# Shaping a minibinder against an ArsR family regulator

Our target is an ArsR family transcriptional regulator from Bacillota, or possibly one domain of it. The site is a largely helical surface formed by the two ends of its chain, with hydrophobic side chains bordered by charged ones.

Target sequence: MKELVEICKALSDENRITIFKRLAYGELCVCDILENLNLSQPTVSHHLKVLYQADLIHVEKRGKWKYYSINNEKVIETKQFFEMILNRSLDIEIKHCDSDCDGTR

We start from this 79-residue minibinder: SDDILDIFIDIAVALLPSPKLDPEVLEAVASLLTTLVKQLGMSKEQLEKIKEELKKAGDKNPKAREPVEKVIKAIDSLS

The binder meets the site with its first two helices and the adjoining loops. All structures and binding effects here are computed, and none is measured. Each mutant is made from, and compared with, the best design so far, which we call the current lead.

## The two contact helices

In the binder's second helix, V25 rests against target V5. Would you expect V25E to hurt the interaction? No, it is predicted to help. The glutamate keeps V5 and also reaches target M1 and L4, probably because its longer stem covers more surface while the charge stays near water. V25E enters the current lead.

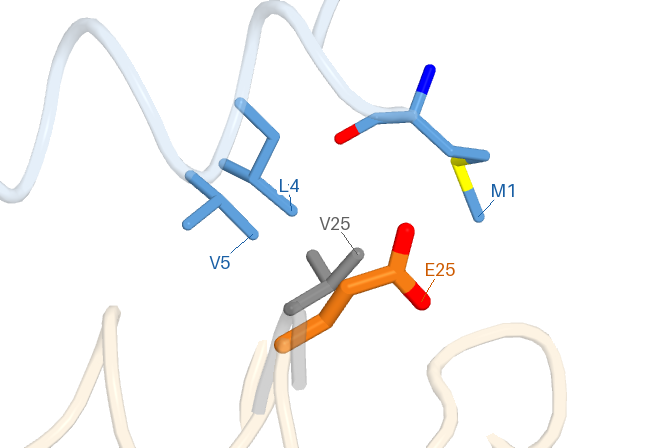
Binder V25E beside target M1, L4 and V5, with the old side chain gray, the new one orange and target residues blue. Each close-up shows one of several predicted models, with close polar atoms joined by dashes; the text goes by what most predictions agree on, which may be fewer bonds.

The binder's E25 now spans that patch, while its E24 only grazes target V5. What do E24D and E25H together do to the bound state? They are predicted to destabilise it. D24 has no lasting contact, and H25 misses target L4, as do binder L21 and V29. Poorer coverage of L4 may be the cost, though we cannot separate the substitutions.

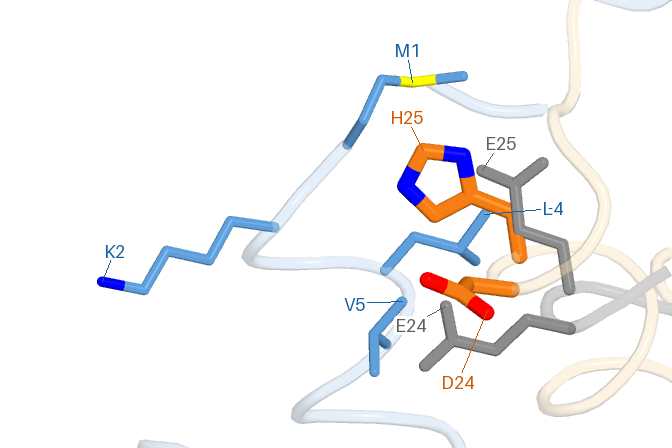
Binder E24D and E25H near target M1, K2, L4 and V5.

On the first helix, binder I4 touches target V75 and binder L15 touches target L86. Does I4L with L15D weaken or strengthen binding? It greatly weakens predicted binding. The leucine at position 4 finds no steady partner, and D15 lies against target F82. A carboxylate on a hydrophobic surface is probably costly, but either substitution could contribute.

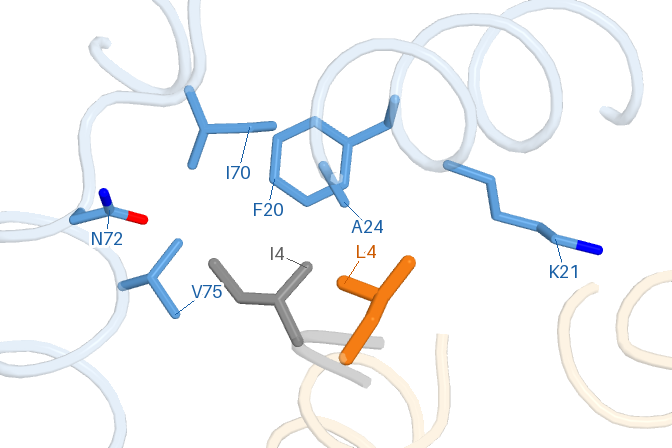
Binder I4L among target F20, A24, I70 and V75.

Binder L32 nestles against target C8 and L11, with a backbone hydrogen bond to S12, while binder E25 covers target M1, L4 and V5. Does E25I with L32K compromise binding relative to the current lead? Yes, severely, in the prediction. The mutant cannot be placed on the target with confidence. Burying lysine's charge is a plausible cause, although E25I shares the suspicion.

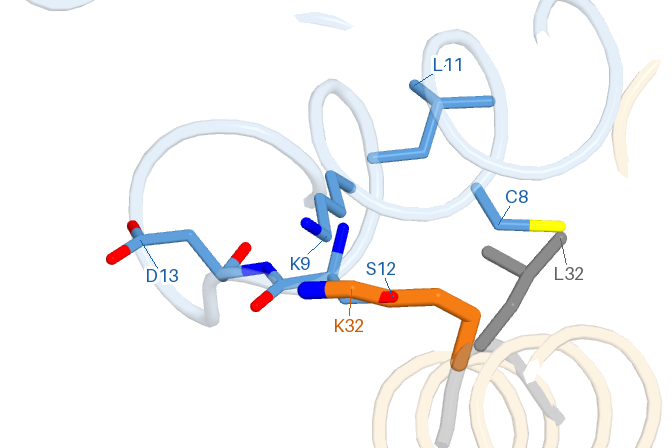
Binder L32K laid onto the earlier design's pose, near target C8, L11 and S12.

Binder I11 contacts target F82. Does binding rise after I11L? Yes, predicted binding rises. The leucine keeps F82 and adds target K79. Moving the branch one carbon away from the backbone probably improves the fit without adding bulk, and leucine also suits a helix. We carry I11L forward.

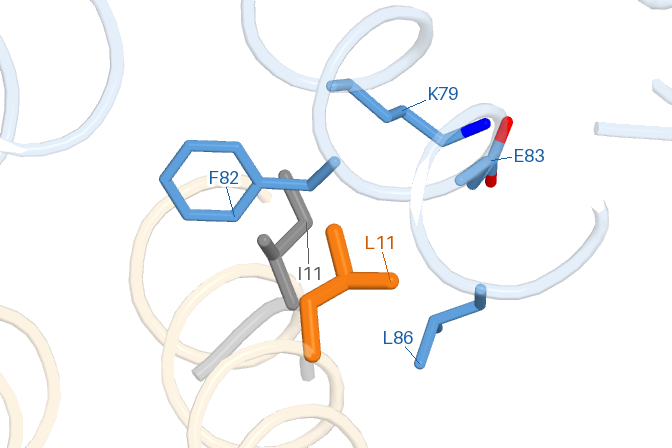
Binder I11L near target K79, F82 and L86.

Return to binder L32, which sits against target C8 and L11. With L32N alone, is binding increased, decreased or unchanged? The prediction is sharply decreased binding, with no dependable bound arrangement. Asparagine is close to leucine in size but polar, which suggests that this spot needs a hydrophobic side chain.

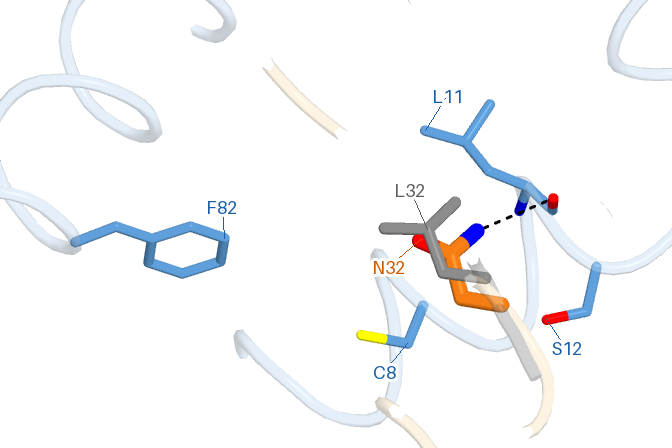
Binder L32N near target C8, L11, S12 and F82.

## The loops and neighbouring helix positions

Binder S1 brushes target A24, and binder L21, in the connecting loop, leans on target L4. Is S1N with L21Y likely to hurt the interaction? Yes, it is predicted to hurt badly. N1 meets target Y25, while Y21 contacts target M1 and V5 and hydrogen-bonds to the M1 backbone. Binder L15, however, leaves target I85 and L86. The new contacts may come at the expense of better hydrophobic ones.

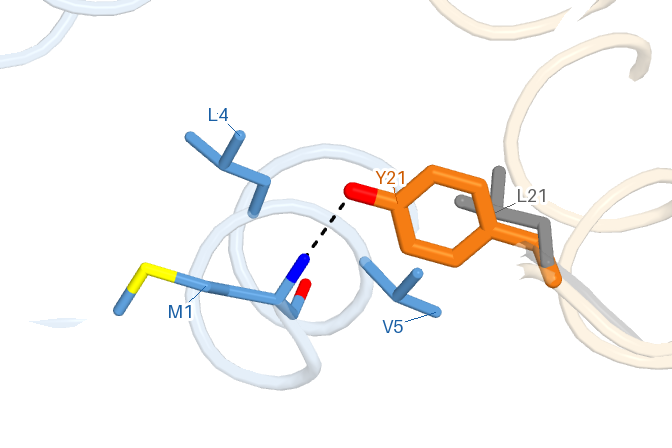
Binder L21Y near target M1, L4 and V5, with the old binder laid onto the new pose.

In the current lead, binder L15 lies across target F82, I85 and L86, and binder L40 touches target K21. How would you characterise the bound state after L15W and L40D? It is modelled as less stable. W15 keeps F82 but trades I85 and L86 for target L4, and D40 forms no lasting salt bridge or other contact. Both positions lose hydrophobic partners, so either may be responsible.

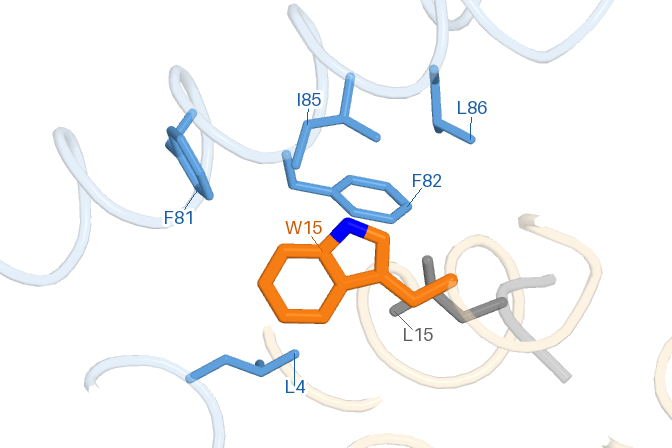
Binder L15W near target L4, F82, I85 and L86.

Binder E24 rests on target V5. Does E24V weaken or strengthen binding? Neither; predicted binding is about steady. Valine only skims V5, suggesting that this edge position contributes little. The current lead keeps E24.

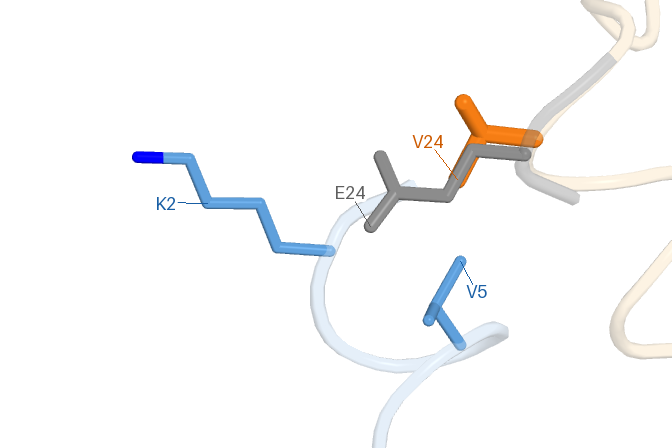
Binder E24V near target K2 and V5.

Consider binder L15 again, against target F82, I85 and L86. Does L15Y alone compromise binding? Yes, the predicted loss is large. Tyrosine keeps F82 but reaches toward target M1 and L4, giving up I85 and L86, and binder A14 loses L86 too. Like tryptophan, it seems unable to sit where the compact leucine does.

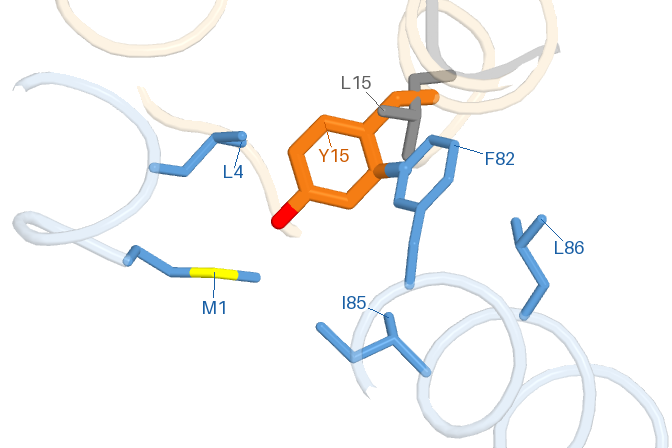
Binder L15Y near target M1, L4, F82, I85 and L86.

Binder T35, in the second helix, touches target S12, D13 and I17. Does binding rise with T35L? No, it is predicted to fall. Leucine loses I17, and the backbone hydrogen bond between binder L32 and target S12 disappears. The larger side chain probably disturbs a close approach to this polar target loop.

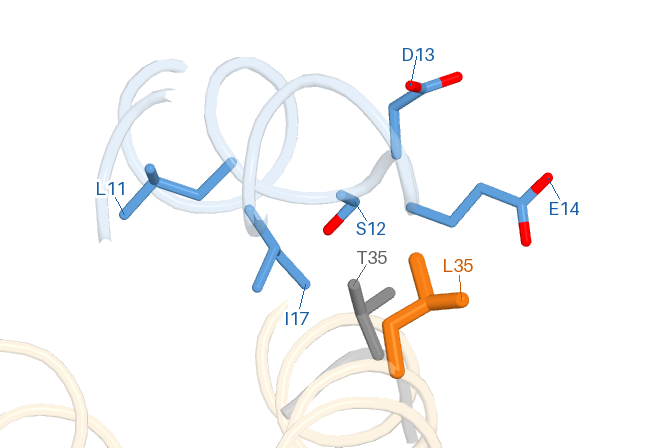
Binder T35L near target S12, D13 and I17.

In the connecting loop, binder S18 has no regular partner, and binder K20 just reaches target R88 and S89. Would you classify binding after S18K and K20D as increased, decreased or unchanged? Increased, by prediction. K18 lies against target L86 and hydrogen-bonds to the backbone of I85, L86 and R88, while D20 forms a salt bridge with R88. Lysine probably caps the exposed carbonyls where the target helix ends, and aspartate replaces a like charge with an opposite one. We cannot divide the credit, and both enter the current lead.

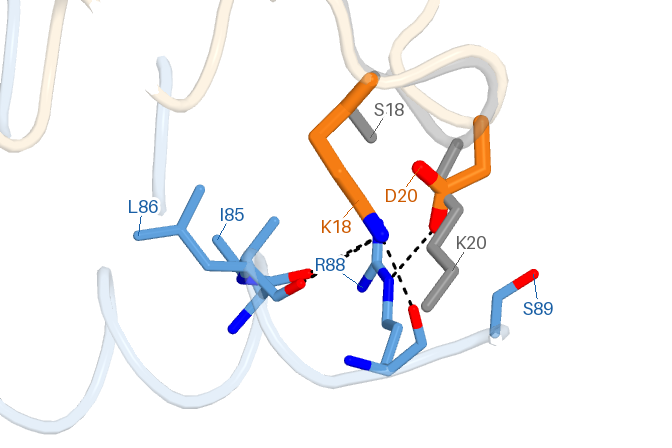
Binder S18K and K20D beside target I85, L86, R88 and S89.

## The central face and its rim

Binder I7 touches target K79, and binder L32 now contacts target C8, L11 and F82. Would I7E with L32F hurt the interaction? No, the predicted interaction stays about the same. E7 gains a salt bridge with K79, and F32 preserves leucine's contacts, although binder A28 loses target C8. The ring seems tolerated, and an exposed salt bridge may add little. Neither is kept.

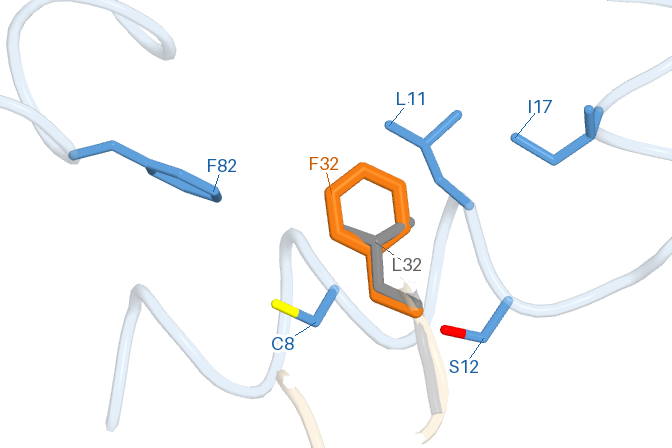
Binder L32F, from the mutant with I7E, near target C8, L11, S12 and F82.

Binder E24 now has a salt bridge with target K2 and touches V5, while binder L32 sits as before. How does E24D with L32F affect the bound state? It is essentially unaltered in the prediction. The shorter D24 loses the salt bridge, and F32 again retains leucine's partners. This supports the reading that position 24 is forgiving and position 32 accepts another hydrophobic shape. The current lead stands.

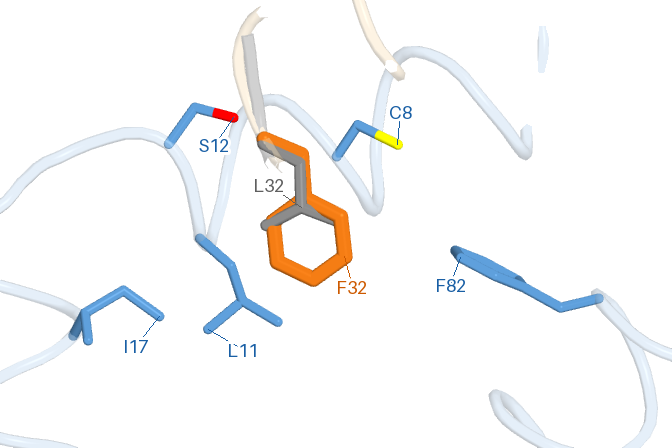
Binder L32F, from the mutant with E24D, near target C8, L11, S12 and F82.

Binder D2 lies against target Y25. Does D2P weaken or strengthen binding? Neither, as modelled. Proline keeps the Y25 contact, and its rigid ring is probably harmless ahead of the helix. We stay with D2.

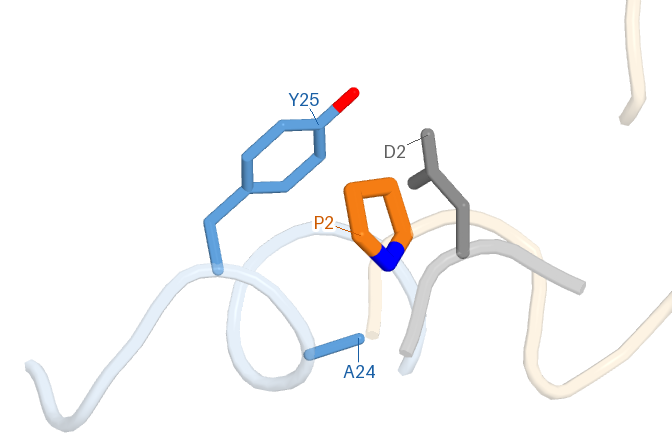
Binder D2P near target A24 and Y25.

Binder F8 presses against target T78 and F82, and binder L32 also reaches F82, along with target C8 and L11. Does F8L with L32F compromise binding? Yes, heavily, by prediction. L8 only brushes target L11, and neither substituted residue reaches F82. Since L32F was tolerated in the other pairings, the likelier cause is space left by removing the F8 ring, although F8L is not tested alone.

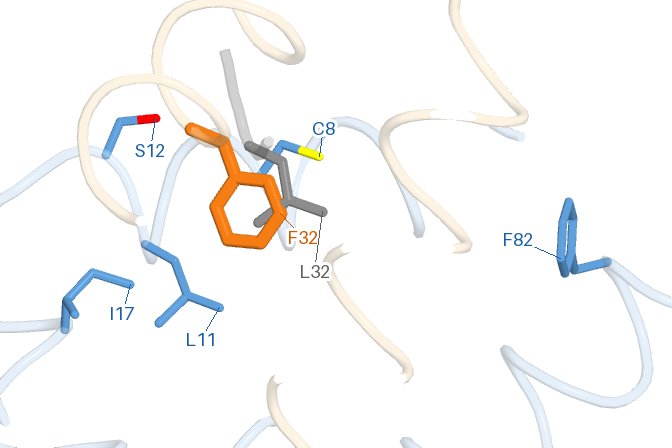
Binder L32F, from the mutant with F8L, near target C8, L11, S12 and F82.

At the binder's tip, S1 makes glancing contact with target A24. Does binding rise after S1E? No, predicted binding falls. Glutamate touches A24 just as lightly, so the contacts do not explain the loss.

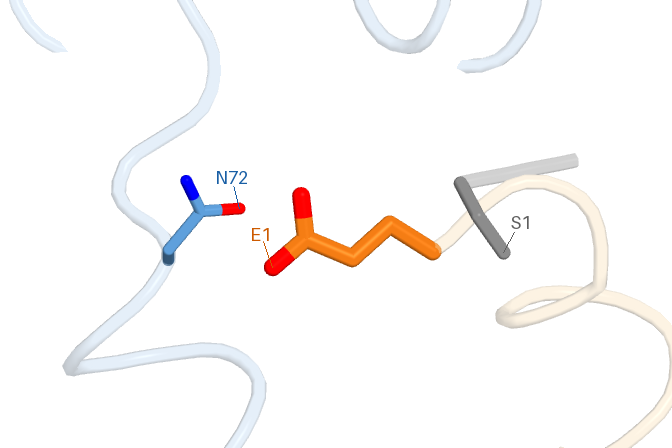
Binder S1E with target N72.

Binder Q39 contacts target E14 and I17 and has a backbone hydrogen bond with K21. Is binding increased, decreased or unchanged by Q39Y? It is computed to be roughly unchanged. Tyrosine retains only E14, so the other contacts may matter little, or its broad ring may compensate. Q39 stays.

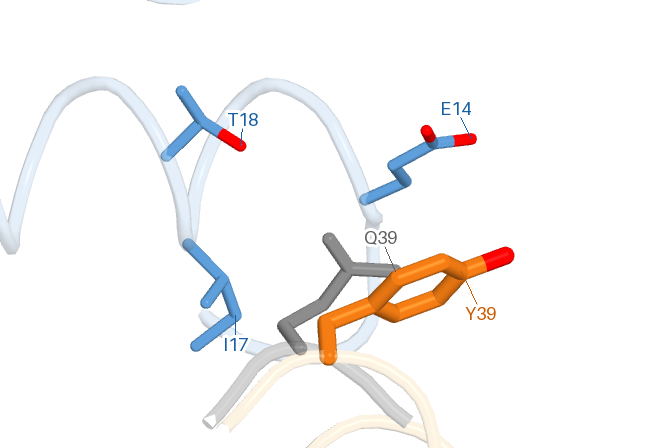
Binder Q39Y near target E14, I17 and T18.

Binder L11 sits against target K79 and F82, and binder A14 against target L86. Are L11W and A14F together likely to hurt the interaction? Yes, they are predicted to hurt it greatly. W11 reaches target L4, I7, C8, T78 and F82, and F14 covers F82, I85 and L86. But the binder shifts: its F8 loses target F82, and its L15 loses F82 and I85. The added bulk probably displaces side chains that already fitted well.

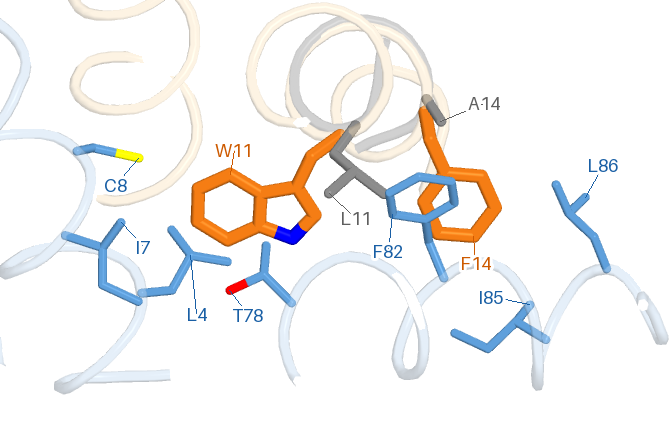
Binder L11W and A14F near target L4, I7, C8, T78, F82, I85 and L86, with the old binder laid onto the new pose.

## What the target asks of a binder

The best design overall carries V25E, I11L, S18K and K20D. Its interface is modelled with confidence, and it is predicted to bind far better than the starting design.

Its sequence is: SDDILDIFIDLAVALLPKPDLDPEELEAVASLLTTLVKQLGMSKEQLEKIKEELKKAGDKNPKAREPVEKVIKAIDSLS

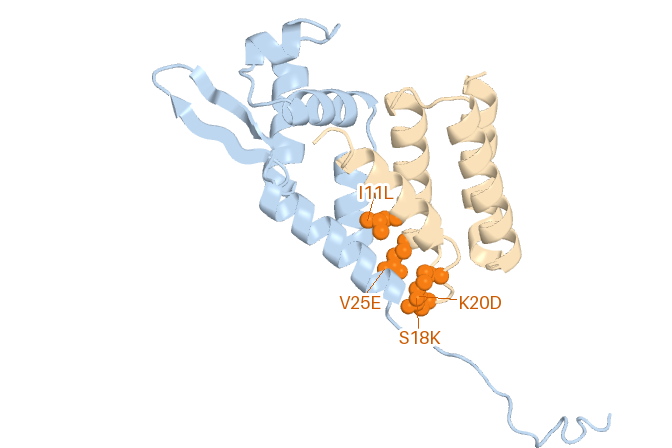
The whole final complex, with the target pale blue, the binder pale orange and side chains that differ from the start as orange spheres.

The predictions favor a closely fitted hydrophobic centre around target F82. On the binder, that means phenylalanine at 8, leucine at 11 and 15, and leucine or phenylalanine at 32 to cover target C8 and L11. Threonine at 35 suits the close approach to target S12 and I17.

Around that centre, they favor binder E25 reaching target L4 and V5, and the pair K18 and D20 engaging the backbone at the end of the target helix and the charge of R88. Binder positions 2, 24 and 39 tolerate the substitutions tried, with no predicted gain.

The predictions argue against a polar side chain at binder position 32, an aromatic ring at 15, leucine at 35 and glutamate at 1. Paired substitutions also caution against shrinking F8, charging position 15, or enlarging 11 and 14 together. Extra contacts seem most useful when they leave the central fit intact.